The target is the biotin carboxyl carrier protein of Pediococcus acetyl-CoA carboxylase: MEEIDLDKLLTKLDQSSFTSFEIHDGDFNLKVKKEAVAVSQPVMQNNPPVAEAAPSVPESEPLAEIKAPFVGVVYFAPAEGEDPYIQEGSTVKKGDTVALIEAMKMFNEVHSPIEGEVVEILVDNGSMVEYDQPIARIREK

The starting design is a 93-residue minibinder: GLLLRWEMEVDFRDDDGERFARIFEFVVVFDPRLSMRENQRIVFREYRRVKREMRREFRKAAGRRARRIQRFVERVLTVIAMAAMREVARINQ

Co-folded model of the target and the binder:
């Protein structure tokens, strides 16, 4: 059900002629509007580099990272409701599939570059990831 | 550049009968002089900002219904963010 609704949303977003849509389900209402405007100067430059960044956590064990090879939506299971490829504590071998990344309605496998133990999953299932973003940390064997 | 603004109006009653009515905005301004990666980073930063705002606001609504609606609205945000990423590819081609 929800995937069908998302496919319709994605299709409408790909069509440049649509600017809004609504979903109604009982007393739940969702209205989405799109506006695109050519500007000569960015209006929303709210980017002071307010990086609290800070005092980052300095030390870390020498862990390898599995990184997203491109922008897309990450999934840690082959399908909704299926067992995940990995979870914290899993052992993986070099070349094992650890996630899928969906981009342009195509799914691409992400493979572990090394053998080891998954120490940490760094991103939520179904979230967007950027190029080179760490998605998991592996302790190499 | 190009400004893209998406507005998501969410309106429902939670399990306590309280009305939850919020507007979430996803706004990015692309600069064609920036690289594709830099424009992608702009999109990703706005995605994270709105996602955090959604999680903060939905925490104020009670019950399982709010959690289901939250998951759906966050998926809508993801679709919007991926559409914005598609625009980056078009603009920087």
């Amino acid at each position: 059900m929800e995937e069908i609704d998302l496919d319709k949303l994605l299709t409408k977003l790909d069509q440049s002629s649509f600017t809004s849509f609504e979903i109604h389900d009982g007393d739940f209402n969702l209205k989405v509007k799109k506006e695109a405007v050519a500007v000569s100067q960015p209006v929303m430059q709210n980017n002071p580099p307010v990086a609290e960044a800070a005092p980052s956590v300095p030390e870390s064990e020498p862990l390898a990272e599995i990184k997203a090879p491109f922008v897309g939506v990450v999934y840690f299971a082959p399908a909704e409701g299926e067992d995940p490829y990995i979870q914290e504590g899993s052992t993986v071998k070099k070349g094992d599939t650890v996630a899928l990344i969906e981009a342009m309605k195509m799914f691409n496998e992400v493979h572990s570059p090394i053998e080891g133990e998954v120490v940490e999953i760094l991103v939520d299932n179904g979230s967007m990831v950027e190029y080179d973003q760490p998605i998991a940390r592996i302790r190499e064997k | 550049g190009l400004l893209l603004r998406w507005e998501m109006e969410v309106d429902f009653r939670d399990d306590d009968g309280e009305r939850f009515a919020r507007i979430f905005e996803f706004v990015v301004v692309f600069d064609p002089r920036l690289s594709m990666r830099e424009n992608q980073r702009i999109v990703f930063r706005e995605y994270r900002r709105v996602k955090r705002e959604m999680r903060r606001e939905f925490r104020k609504a009670a019950g399982r219904r709010a959690r289901r609606i939250q998951r759906f609205v966050e998926r809508v945000l993801t679709v919007i963010a991926m559409a914005a990423m598609r625009e980056v590819a078009r603009i920087n081609q």

The site has three parts. The binder's first strand pairs with the target backbone from N29 to V39. Its second helix lies against a nonpolar target surface that includes L6, L10, L13 and F28. Both binder helices meet a target patch around V71, V73 and M128, bordered by D124, E130 and Y131.

All structures here are predictions, and the outcomes are computed from their interfaces, not measured. Each variant is made from the working design, the best so far. Replacements always refer to the binder.

## Variant 1

G1I, V29M and R37L come out behind the starting design in the prediction. The new isoleucine reaches target V39 and P42, but position 29 lets go of P42, and leucine 37 only grazes target Y131, where the longer arginine rested. These losses may outweigh the gain.

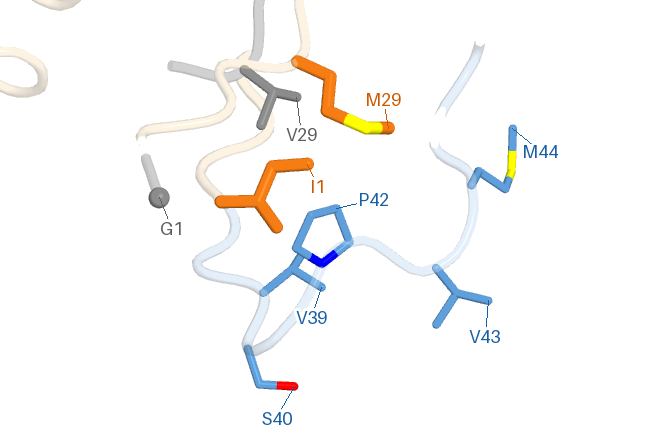
G1I and V29M near target V39 and P42, with old side chains gray, new ones orange and target residues blue. Dashes in these pictures mark polar contacts in a single prediction; the discussion ignores those that don't recur across predictions.

## Variant 2

L4G, V27I and I80L finish about level, so the working design stays. Leucine 80 settles against target L13 and V32, while glycine 4 gives up target A36. Backbone bonds to target V37 and V39 also disappear, so a frayed strand may offset better helix packing.

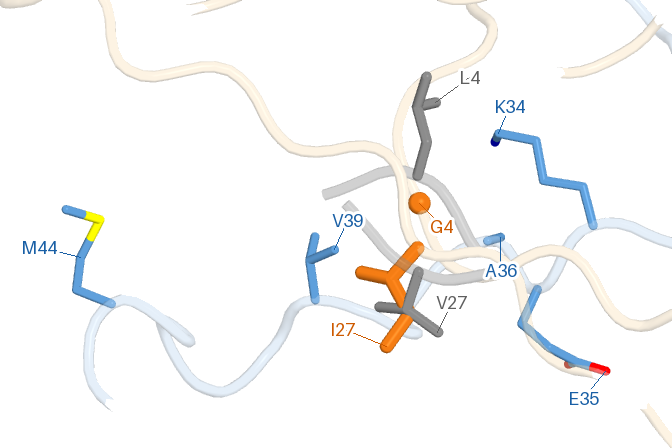
L4G and V27I beside target K34, A36, V39 and M44.

## Variant 3

With L4K, Q40R and M85K, the design falls far behind. The prediction cannot place it reliably, so its contacts are unknown. The old side chains lay by target A36, V71 and M128, and positive charges plausibly suit these nonpolar neighbors poorly.

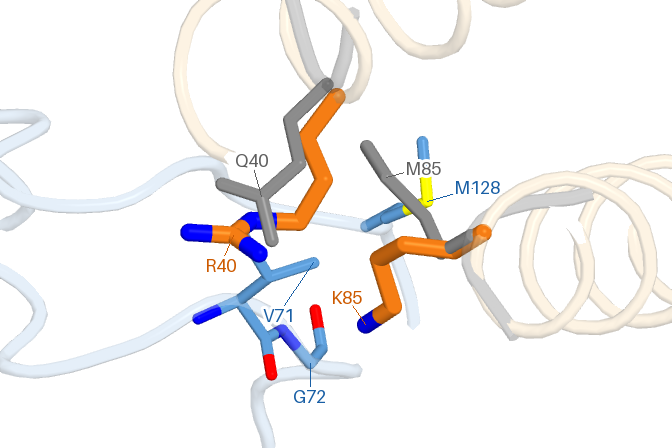
M85K and Q40R, laid onto the earlier design's pose, near target V71, G72 and M128.

## Variant 4

R37K, R45G and Y47D also come out far behind. Tyrosine 47 both covered target M128 and hydrogen-bonded to its backbone, whereas the short aspartate hardly reaches it. Contact with target Y131 and salt bridges to target D124 vanish too, suggesting that the first helix loosens broadly.

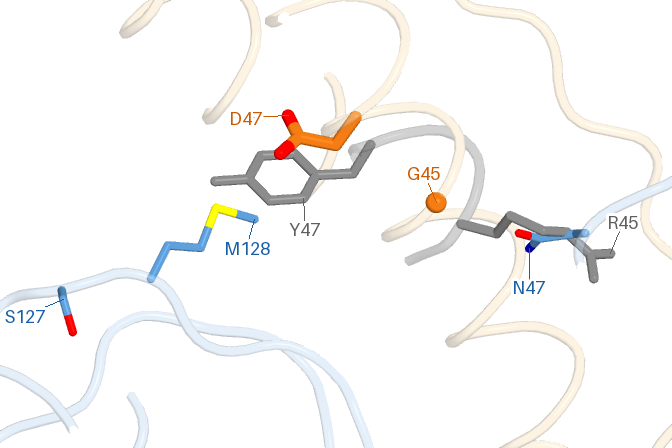
R45G and Y47D with target N47, S127 and M128.

## Variant 5

W6F, Q40E, F44M and M85I come out ahead in the prediction and enter the working design. Glutamate 40 and methionine 44 now join position 85 around target V71, and binder R48 gains a salt bridge to target E130 and a hydrogen bond to Q133. This closer fit may outweigh position 6 losing target V32 and position 85 losing target M128.

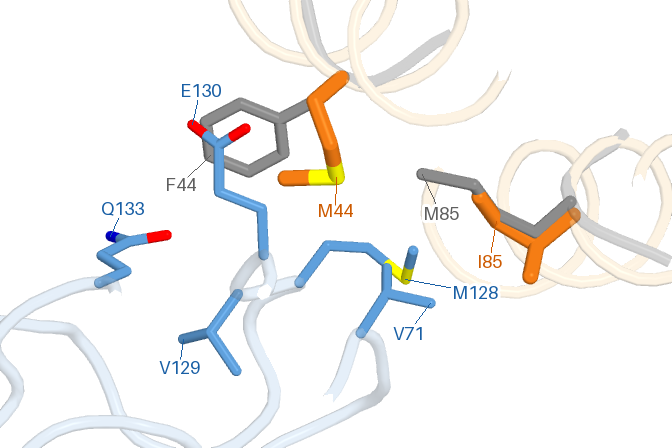
F44M and M85I among target V71, M128, V129 and E130.

## Variant 6

The prediction puts V28Y, V29M, R37Y and M82L far behind. Methionine 82 lay against target G72, V73 and M128, a patch the branched leucine only skims. Tyrosine 37 loses target Y131. Either loss could matter, while positions 28 and 29 had little contact to lose.

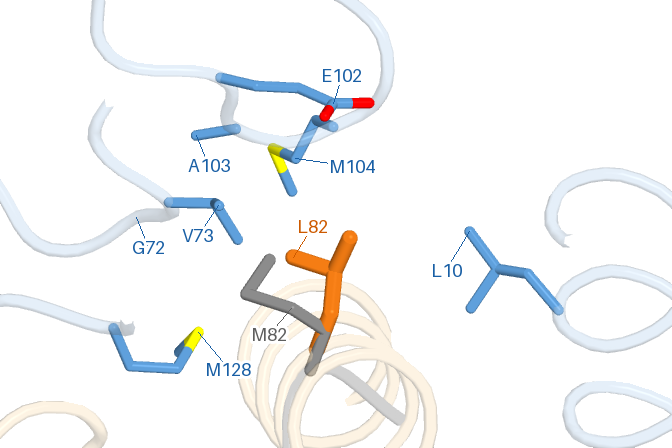
M82L near target L10, G72, V73 and M128.

## Variant 7

L4F, R37K, R45A and R48K leave the design far behind. Lysine 48 keeps the salt bridge to target E130 but lacks arginine's hydrogen bond to Q133, and contacts with target Y131 and P48 fade. Phenylalanine 4 loses target A36, and the strand's tip unpairs, so the cost may be spread widely.

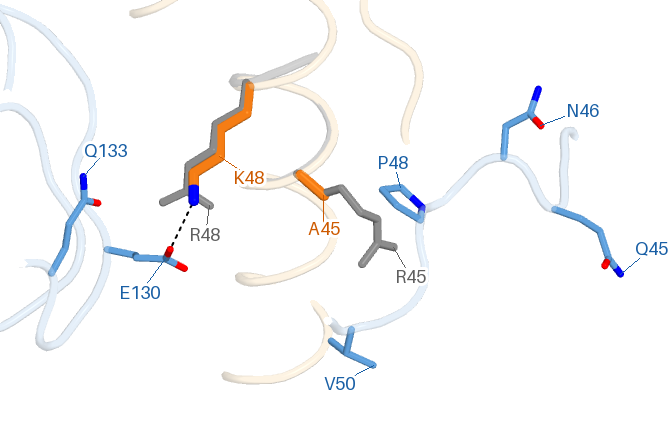
R48K and R45A beside target P48, E130 and Q133.

## Variant 8

E40Q, M54I, T78V and I85M make essentially no difference and are not kept. Positions 40 and 78 retain their partners, and position 54 stays off the interface. Methionine 85 regains target M128 as binder M82 loses it, perhaps an even trade.

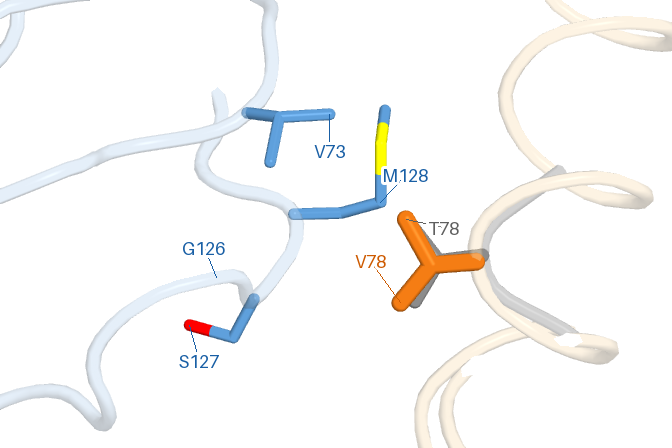
T78V next to target V73, S127 and M128.

## Variant 9

G1S, R41H and T78V move ahead, and all three are carried forward. Histidine 41 hydrogen-bonds to target E130, which arginine scarcely met. Serine 1 and valine 78 preserve the earlier contacts. The new bond is therefore a plausible explanation, although R41H is not tested alone.

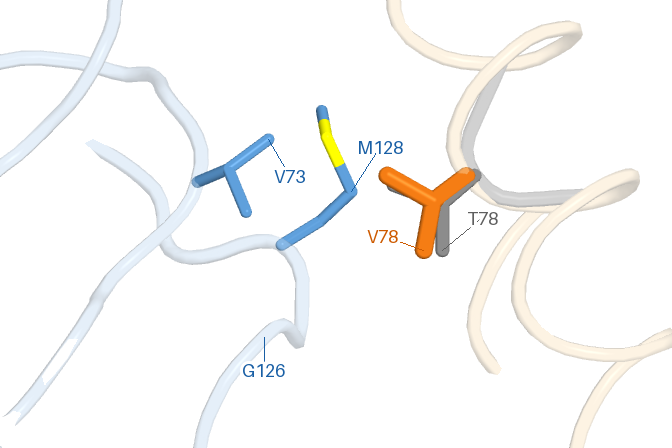
T78V with target V73, G126 and M128.

## Variant 10

E9Q, I42V, R52N and I85L come out behind. Neutral glutamine 9 keeps its backbone pairing with target K31 but loses the salt bridge to K33, suggesting that an acid suits these lysines. Leucine 85 still meets target V71, though binder E40 no longer rests there.

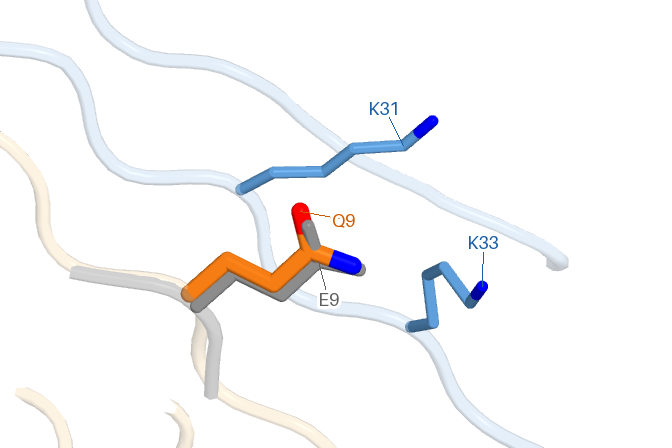
E9Q opposite target K31 and K33.

## Variant 11

R22F, F30L and I42L come out ahead in the prediction and join the working design. Positions 22 and 30 have no lasting target contact before or after, and position 42 merely brushes target N47 instead of Q45. Elsewhere, binder R90 gains a salt bridge to target D14, but the replaced residues' own contacts do not explain the result.

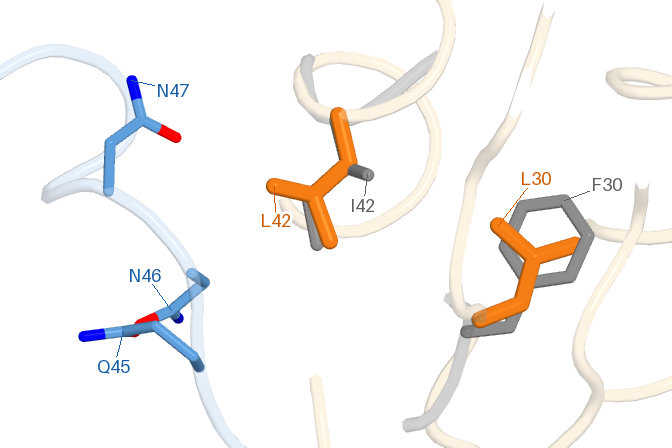
I42L and F30L, shown with target Q45, N46 and N47.

## Variant 12

L34N, H41V, V73W and R86W drop the design far behind. Valine 41 cannot make histidine's hydrogen bond to target E130, and tryptophan 86 forfeits the salt bridge to target D14. The binder also shifts, its strand tip slipping two residues along the target. Losing these polar anchors may contribute.

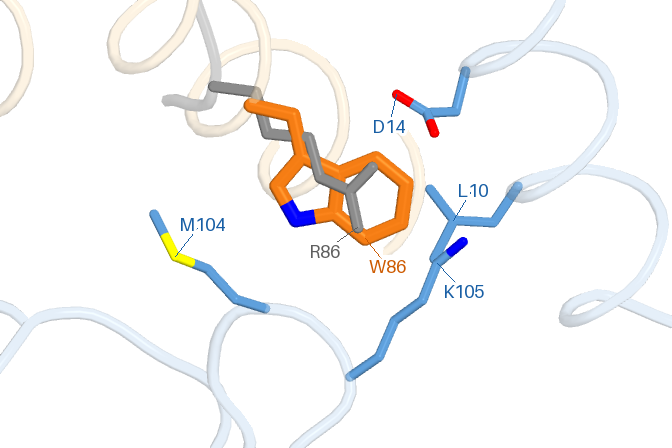
R86W near target L10, D14, M104 and K105.

## Variant 13

V78I, V79A and A83E trail the working design. Glutamate 83 gains a hydrogen bond to target S17 and a salt bridge to K34. However, the small alanine 79 trades target L6, L9 and L10 for L13, and isoleucine 78 loses target V73. The polar gains apparently do not repay the lost nonpolar cover.

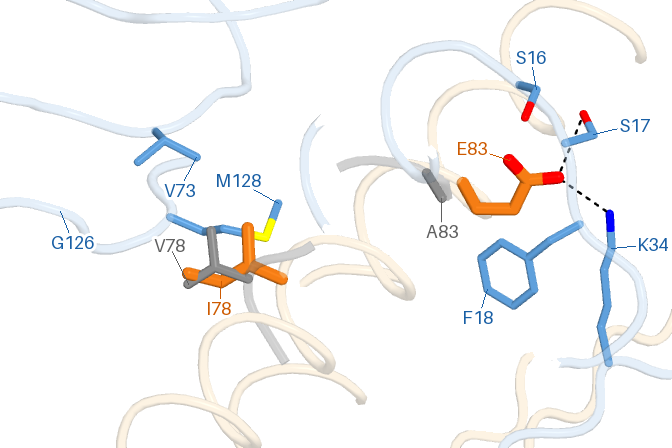
A83E and V78I with target S17, K34, V73 and M128.

## Variant 14

The prediction places F12L, R37K and M82I behind. Leucine 12 hardly reaches target F28, where phenylalanine offered an aromatic partner. Isoleucine 82 exchanges target M128 for L10. Lysine 37 retains target Y131 here, making the other two replacements likelier causes.

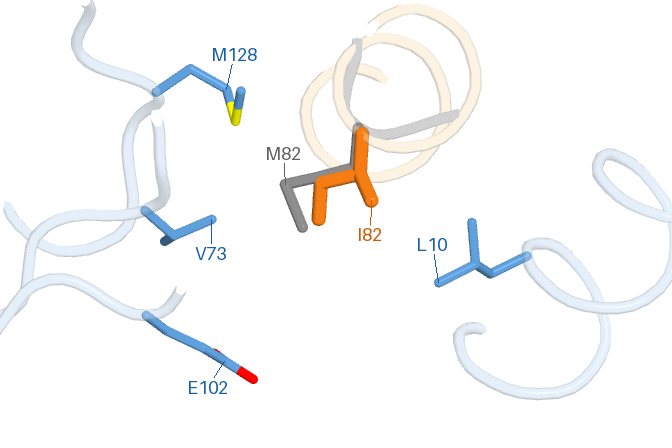
M82I among target L10, V73, E102 and M128.

## Variant 15

R5A, D11S, E40D and R90H also finish behind. Backbone pairing survives at positions 5 and 11, and serine adds a hydrogen bond to target N29. The cost may lie with the shorter aspartate 40, which nearly loses target V71, or histidine 90, which drops the salt bridge to target D14.

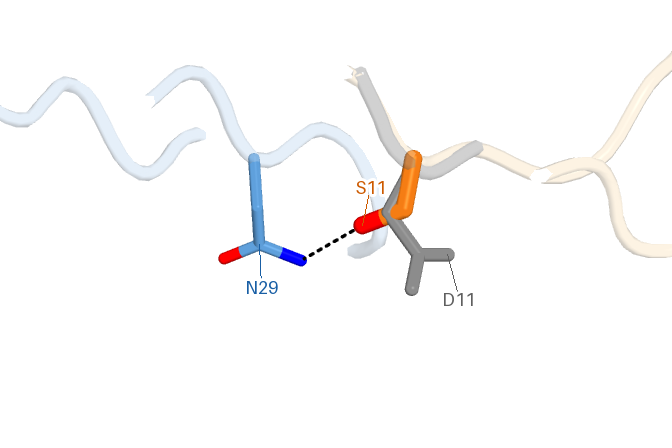
D11S beside target N29.

## Variant 16

L3R, E9R, I69L and A81I come out far behind. All four positions keep their main partners, but binder positions 7 and 9 lose salt bridges to target K33. Arginine 9 may be repelled by the target's lysines, and extra bulk at 81 might explain why binder V78 leaves target V73.

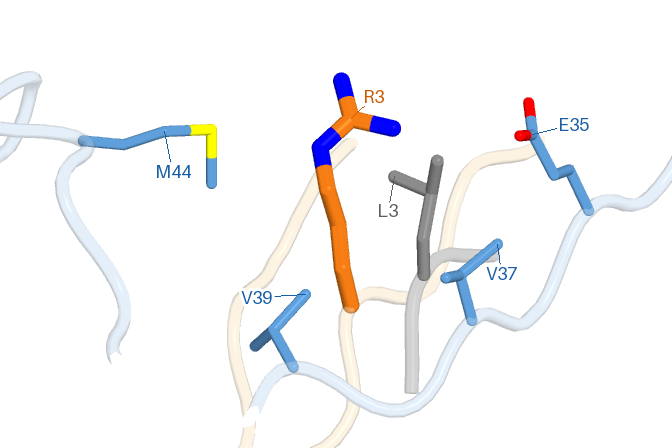
L3R near target E35, V37, V39 and M44.

## Variant 17

V79F, M82Q, A83Q and R86K come out ahead in the prediction and are kept. Where valine 79 met target L6, L9 and L10, phenylalanine spans L10, L13, D14 and F18. Glutamine 83 hydrogen-bonds to target D14, while lysine 86 keeps that residue's salt bridge and adds a bond to its backbone. Together these gains may outweigh position 82 losing target M128 and binder R90 losing its salt bridge.

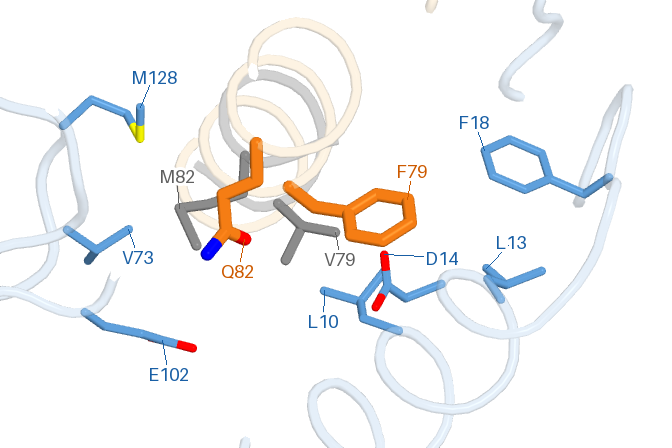
V79F and M82Q with target L10, L13, D14, F18, V73 and M128.

## What the predictions favor

Variant 17 is the best design overall, far ahead of the start and with a confidently predicted interface: SLLLRFEMEVDFRDDDGERFAFIFEFVVVLDPRLSMRENEHLVMREYRRVKREMRREFRKAAGRRARRIQRFVERVLVFIAQQAIKEVARINQ

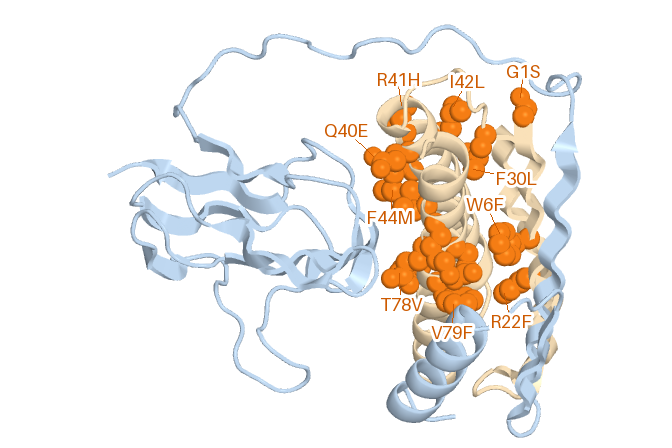
The final complex, with the target pale blue, the binder pale orange and side chains that differ from the start as orange spheres.

Because replacements come in groups, preferences at single positions are inferences. Along the binder's first strand, the predictions favor backbone pairing with target N29 to V39, an acid at position 9 near target K31 and K33, and an aromatic ring at 12 against target F28.

Around target V71, V73 and M128, they favor tyrosine at binder position 47, nonpolar side chains at 44, 78, 81 and 85, and long ones, which may be polar, at 40 and 82. At the rim, binder R37 rests on target Y131, binder H41 and R48 engage target E130, and binder K51 and R55 pair with target D124. Against the target's helix, the favored arrangement is a large nonpolar residue at binder position 79, with a hydrogen-bond donor at 83 and a positive charge at 86 facing target D14.

The predictions argue against positive charge at binder positions 9, 40 or 85, shorter side chains at 12, 40, 47 or 79, nonpolar residues at 41 or 86, and replacing binder R37. Each of these appears only in variants that come out behind.